# Side-chain chemistry at the interface between a minibinder and ThiS

The sulfur carrier protein ThiS poses a problem of mixed chemistry. The site considered here combines small hydrophobic side chains on β-strands with an aromatic ring, prolines and backbone polar groups in the adjoining loops, and both acidic and basic residues lie nearby. A binder must cover the nonpolar surface while leaving polar groups either paired or in water.

Target sequence: MTLLLNGAPQEIAAKTLAEALAELGYGGRIVATAVNGEFVPARKRAEVNLSEGDRIEVVAPMQGG

Starting minibinder, 86 residues: SHLNGPQAAVARIVDKAVARFIRDSIIALRKGQRDPKTMSERDRQELIRKIEEISAFIRKNYPGIQPLEDILEDLGVLLATARSMA

Backbone model:
Amino acid sequence: MTLLLNGAPQEIAAKTLAEALAELGYGGRIVATAVNGEFVPARKRAEVNLSEGDRIEVVAPMQGG
Amino acid sequence: SHLNGPQAAVARIVDKAVARFIRDSIIALRKGQRDPKTMSERDRQELIRKIEEISAFIRKNYPGIQPLEDILEDLGVLLATARSMA
Repeated sequence: MTLLLNGAPQEIAAKTLAEALAELGYGGRIVATAVNGEFVPARKRAEVNLSEGDRIEVVAPMQGG
Repeated sequence: SHLNGPQAAVARIVDKAVARFIRDSIIALRKGQRDPKTMSERDRQELIRKIEEISAFIRKNYPGIQPLEDILEDLGVLLATARSMA
């Protein structure tokens, strides 16, 4: 399916937000996320099923320097 | 985490108010990471201060309440993100 990751189209095979984050390279990283304008806590990500065209916002600390 | 009538009601109210703050902060931080002009140093420091205040308030007054523990975890990520942008 195709999702919008931080505004950019991404093709993914995953079905849940937790799986999508791992597929997109955020596995094991400390991130905060929202789906379709709604905050999703880390504990709930495996319970969030994704649909075609969903908008995912992801932020993470940058490694300075 | 468990259903204590008054605690559940308070947790729901705090959860909704802070969840909107977290969502807005995610969007603002993402924009600031892509275009630094969208977040001034003063705006960044004010966000850090507000995150710290909310986190301290929750830890002091509502320890161990599950929806608020989720909030504390994500506030920590936002704090680390905002600090990393300096």

All structures and effects described here come from computational prediction rather than measurement. Each design mutates the binder and is compared with the reference, the best design up to that point.

## 1. Leu29 to Ala

With Leu29 mutated to Ala, predicted binding weakens. Leu29, in helix 1, only grazes target Val59, yet the Ala variant cannot be placed reliably on the target. So light a contact hardly explains the loss, although leucine may also support the binder's own fold. The starting design remains the reference.

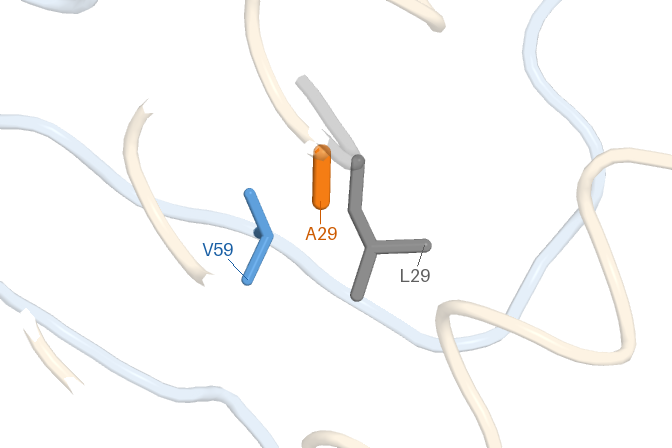
Leu29 to Ala beside target Val59, with the old side chain in gray, the new one in orange and the target in blue. The close-ups each come from a single predicted structure, whose polar contacts are dashed; the text goes by what most predictions agree on, which may be fewer bonds.

## 2. Leu78 to Phe

The computed effect of Leu78 to Phe is to lower affinity. Leu78, in helix 3, lightly touches target Ala32 and Val59, and with Phe no dependable binding arrangement emerges. A rigid aromatic ring may fit poorly above these strand residues. Leu78 is retained.

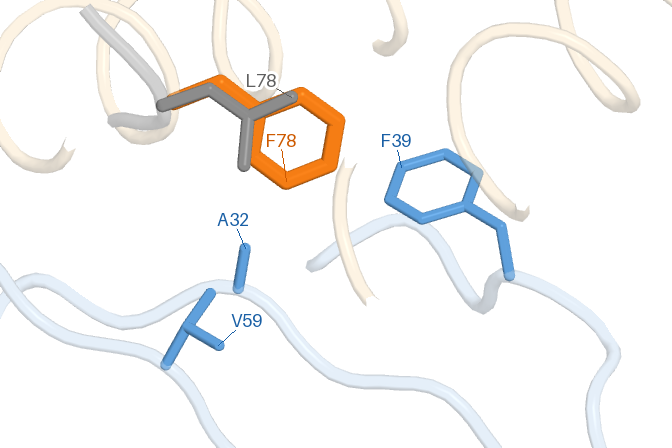
Leu78 to Phe, with target Ala32, Phe39 and Val59.

## 3. Asn4 to Ser

Given Asn4 to Ser, the design is expected to equal the reference in binding ThiS. Position 4 lies in the binder's N-terminal loop, where neither polar side chain makes lasting contact with the target. The mutation is not carried forward.

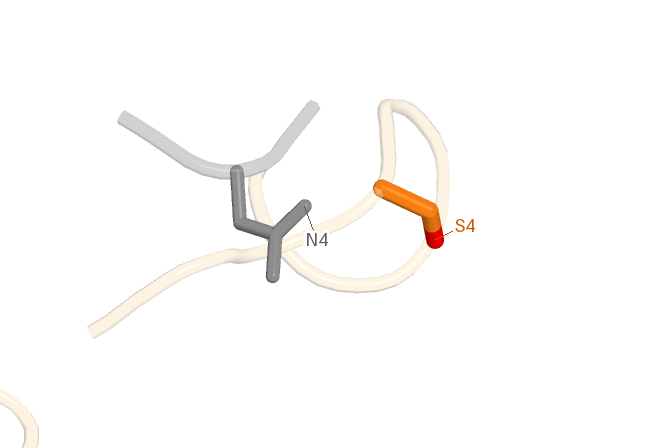
Asn4 to Ser, with the old binder superimposed on the new pose and no target residue near enough to draw.

## 4. Arg34 to Gln and Val77 to Thr

Following Arg34 to Gln and Val77 to Thr, the target is predicted to be bound better than by the reference. In helix 1, Gln34 keeps the hydrogen bond that Arg made to the backbone of target Asn6, now without a positive charge. In helix 3, Thr77 rests against target Ile30, Val31 and Ala32 as Val did, retaining the branched shape while introducing a hydroxyl.

Binder Arg30 loses its own bond to the target Asn6 backbone. These contacts do not explain the gain, and neither mutation can be credited alone. Both enter the reference.

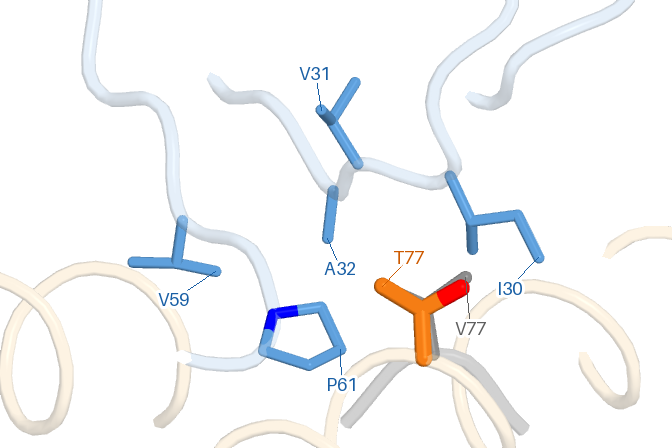
Val77 to Thr, with target Ile30, Val31, Ala32, Val59 and Pro61.

## 5. Ala19 to Ser

Once Ala19 to Ser is introduced, the modelled binding becomes tighter. Ala19, in helix 1, lies against target Phe39, whereas Ser only brushes the ring. A small polar group may suit this edge of the interface, but the lighter contact does not itself account for the improvement. Ser19 is carried forward.

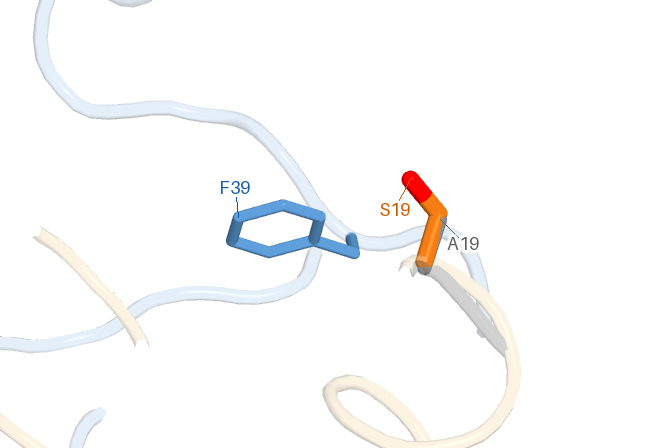
Ala19 to Ser beside target Phe39.

## 6. Leu3 to Phe

The interaction made by the Leu3 to Phe design keeps the predicted strength of the reference. Neither residue engages the target consistently from the N-terminal loop, so the added aromatic surface apparently finds no partner. Leu3 stays.

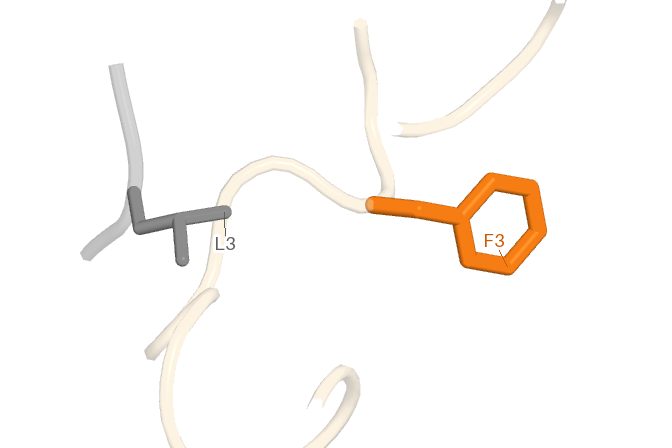
Leu3 to Phe, with the old binder overlaid on the new pose and no target residue within drawing range.

## 7. Arg23 to His

With Arg23 mutated to His, predicted binding improves. Arg23, in helix 1, contacts target Gly37 and hydrogen bonds to its backbone. His gives up that bond but lies against both Gly37 and Glu38 of the target loop. Elsewhere, binder Ile27 now meets target Glu57, and binder Thr81 meets target Pro61. The compact imidazole may let both helices settle more closely than the long arginine does. This design becomes the reference.

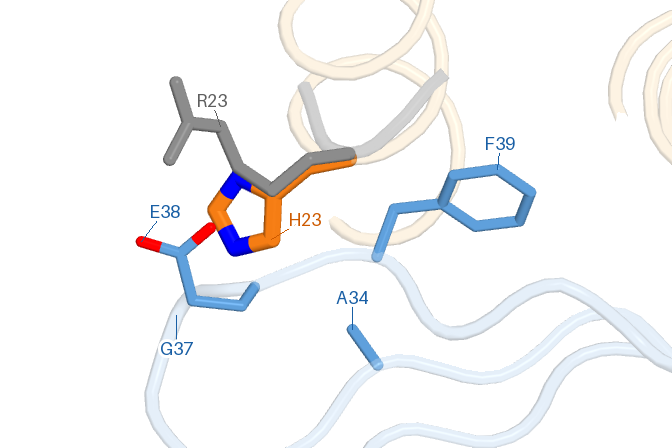
Arg23 to His, with target Ala34, Gly37, Glu38 and Phe39.

## 8. Ile22 to Phe and His23 to Leu

The joint effect of Ile22 to Phe and His23 to Leu is to lower computed affinity sharply. In helix 1, Phe22 contacts target Phe39 as Ile did, while Leu23 keeps target Gly37 but loses Glu38. Binder Ile27 also parts from target Glu57, and binder Arg30 from target Val59.

The larger ring could displace the helix, or leucine could suit the polar loop poorly; the paired change cannot separate these possibilities. Neither mutation is kept.

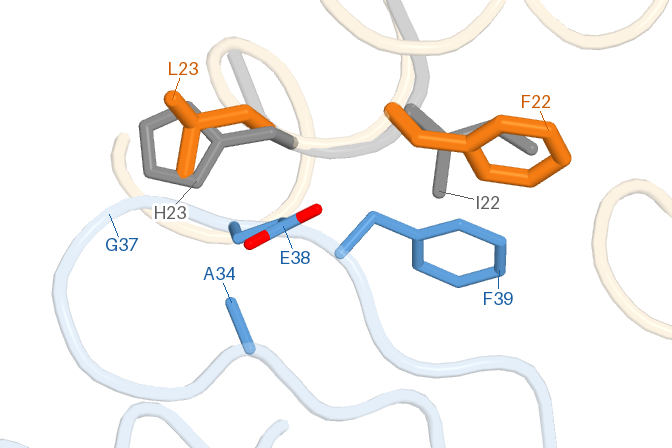
Ile22 to Phe and His23 to Leu, with target Ala34, Gly37, Glu38 and Phe39.

## 9. Ser84 to Met

Given Ser84 to Met, the design is expected to fall short of the reference in binding. Near the end of helix 3, Ser84 sits against target Pro61 and Met62 and hydrogen bonds to the Met62 backbone. Met loses that bond and lies along target Met62 and Gln63 instead.

Binder Thr81 loses target Val59 and Pro61, while binder Arg30 shifts its packing from target Val59 to Glu57. A small hydrogen-bonding residue seems to secure this end better than a long nonpolar one. Ser84 is retained.

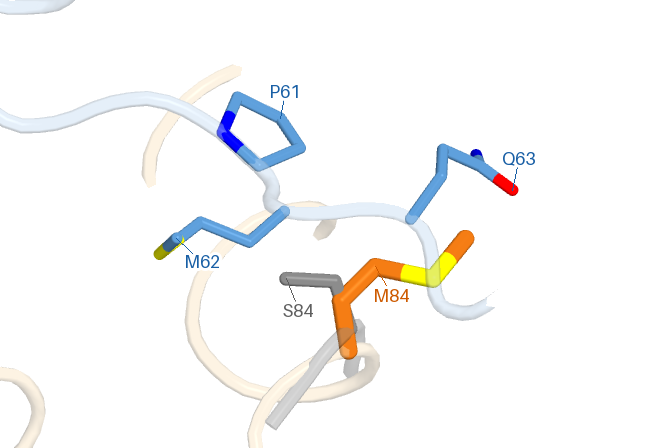
Ser84 to Met, with target Pro61, Met62 and Gln63.

## 10. Ile26 to Trp

Following Ile26 to Trp, ThiS is predicted to be bound far worse than by the reference. Ile26 projects from helix 1 onto target Ala32, Thr33, Glu57 and Val59, at the center of the strand surface. The Trp variant yields no trustworthy model of the complex, plausibly because the indole is too large for a space that isoleucine already fills. The reference is unchanged.

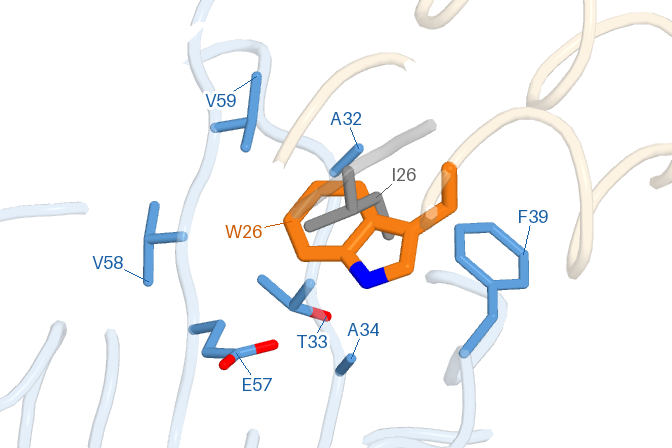
Ile26 to Trp, with target residues including Ala32, Thr33, Glu57 and Val59.

## 11. Gln34 to Tyr

Once Gln34 to Tyr is introduced, the design is predicted to become a much weaker binder. In the current reference, Gln34 only skims target Asn6. Tyr makes no persistent target contact, although binder Arg30 regains its bond to the target Asn6 backbone. The stiff ring may be unable to approach this loop as flexible Arg and Gln can, but the contacts leave the size of the loss unexplained. Gln34 stays.

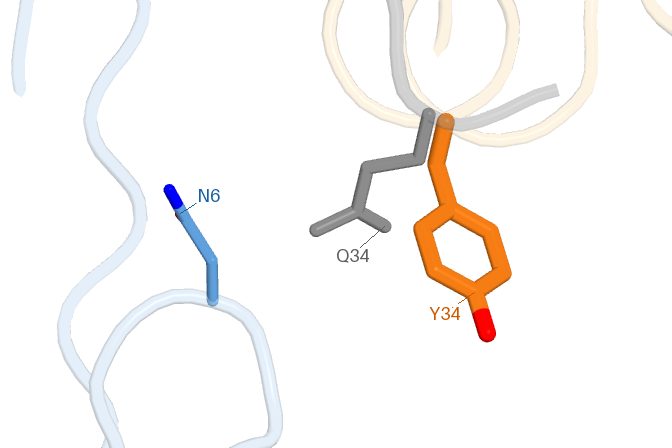
Gln34 to Tyr near target Asn6.

## 12. Asp74 to Ala

The interaction made by the Asp74 to Ala design gains predicted strength over the reference. Asp74, in helix 3, contacts target Phe39, hydrogen bonds to the backbone of target Ala42 and forms a salt bridge with target Arg45. Ala keeps only the Phe39 contact. Binder Leu78 now settles onto target Ala32, while binder His23 and Asp70 lose packing against target Glu38 and Arg43, respectively.

One interpretation is that stripping water from a carboxylate beside an aromatic ring costs more than its polar bonds repay. Alanine also favors helical structure. Ala74 is carried forward.

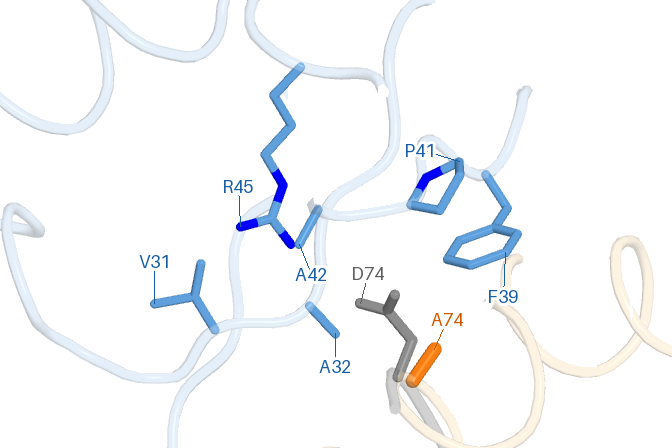
Asp74 to Ala, with target residues including Phe39, Ala42 and Arg45.

## 13. Leu78 to Phe with Ala74 present

In this background, the effect of Leu78 to Phe is a large drop in predicted affinity. Leu78 rests on target Ala32, and Phe reaches target Val59 as well. Binder Arg30 gains a bond to the target Asn6 backbone, and binder Asp70 recovers packing against target Arg43. The added contacts do not explain the decline, but the result agrees with design 2 and suggests that the ring strains the local fit. Leu78 is again retained.

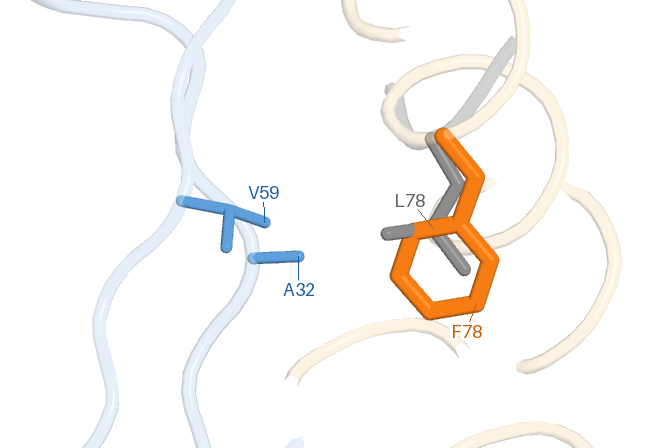
Leu78 to Phe, with target Ala32 and Val59.

## 14. Ala80 to Arg

Mutating Ala80 to Arg leaves computed affinity about unchanged. Both residues meet target Pro61 from helix 3, and binder Gln34 loses its bond to the target Asn6 backbone. The base of the arginine side chain may stand in for the alanine methyl while its charge remains in water. The mutation is not adopted.

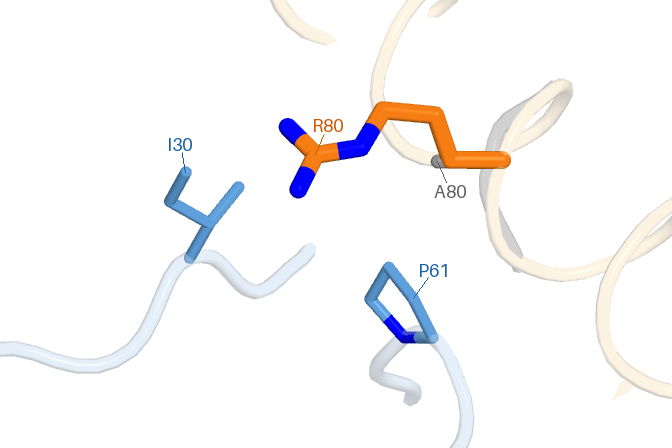
Ala80 to Arg, with target Ile30 and Pro61.

## 15. Ile71 to Ala

Given Ile71 to Ala, the design is expected to surpass the reference in binding. Either residue makes only marginal contact with target Phe39 from helix 3, so the interface offers no direct explanation. Replacing a β-branched side chain with alanine may stabilize the helix or ease packing within the binder. Ala71 enters the reference.

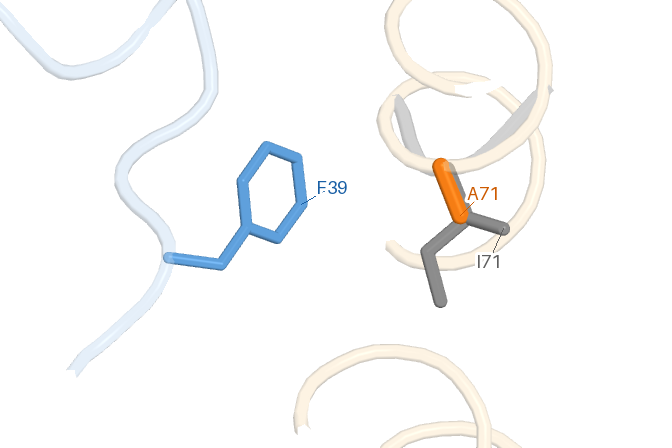
Ile71 to Ala near target Phe39.

## 16. Arg30 to Ser

Following Arg30 to Ser, the target is predicted to be bound about as well as by the reference. Arg30, in helix 1, lies along target Asn6 and Val59 and forms a salt bridge with target Glu57. Ser replaces all of this with a hydrogen bond to the same glutamate, suggesting that a neutral polar partner suffices. Arg30 stays.

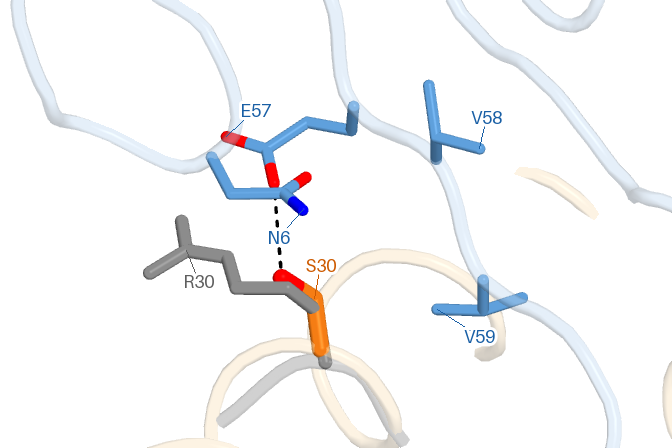
Arg30 to Ser, with target Asn6, Glu57, Val58 and Val59.

## 17. Asp70 to Ser

Once Asp70 to Ser is introduced, modelled binding is neither appreciably tighter nor weaker. Both residues contact target Pro41 from helix 3, and the salt bridge to target Arg43 becomes a hydrogen bond. The charge appears to add little, perhaps because water competes for it. The reference keeps Asp70.

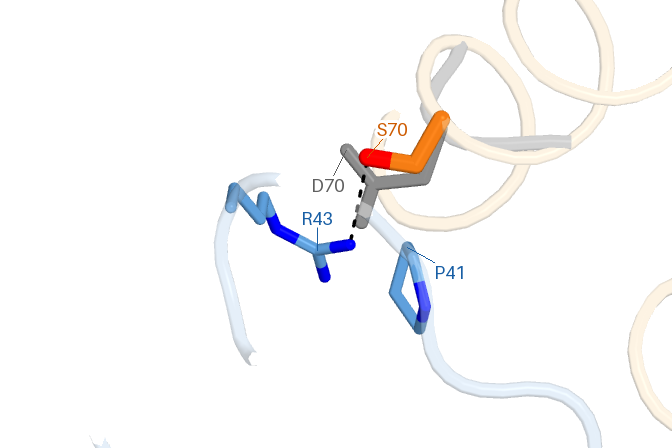
Asp70 to Ser, with target Pro41 and Arg43.

## The resulting binder and the preferences of the site

Design 15 ranks best overall and is predicted to bind far better than the starting minibinder. It carries Ala19 to Ser, Arg23 to His, Arg34 to Gln, Ile71 to Ala, Asp74 to Ala and Val77 to Thr.

Final sequence: SHLNGPQAAVARIVDKAVSRFIHDSIIALRKGQQDPKTMSERDRQELIRKIEEISAFIRKNYPGIQPLEDALEALGTLLATARSMA

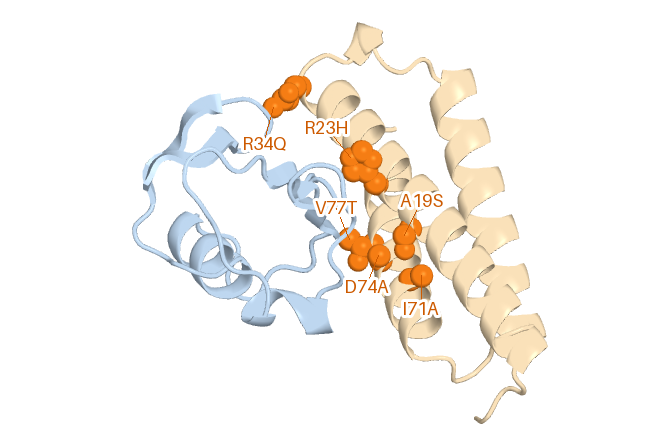
The final complex, with ThiS in pale blue, the binder in pale orange and side chains that differ from the start as orange spheres.

The predictions favor an aliphatic center of moderate size: binder Ile26 on the target strands, Leu78 on target Ala32 and Ile22 on target Phe39, with Leu29 preserved nearby. Around target Phe39 they otherwise favor small, uncharged binder residues, namely Ser19, Ala71 and Ala74, even at the cost of a salt bridge.

Along the target loops, they favor polar side chains: binder His23 against target Gly37, and binder Gln34 and Ser84 bonded to the backbones of target Asn6 and Met62. Binder Gln33, Thr77 and Thr81 complete this surface, although their separate contributions are untested. Binder positions 30 and 70 accept either a complementary charge or a hydroxyl opposite target Glu57 and Arg43, and position 80 tolerates Ala or Arg.

The changes to avoid in the binder, by these predictions, are aromatic bulk at positions 26, 34 and 78, Met at 84, Ala at 29, and Phe22 combined with Leu23. Overall, the modelled site favors closely fitting side chains over larger ones.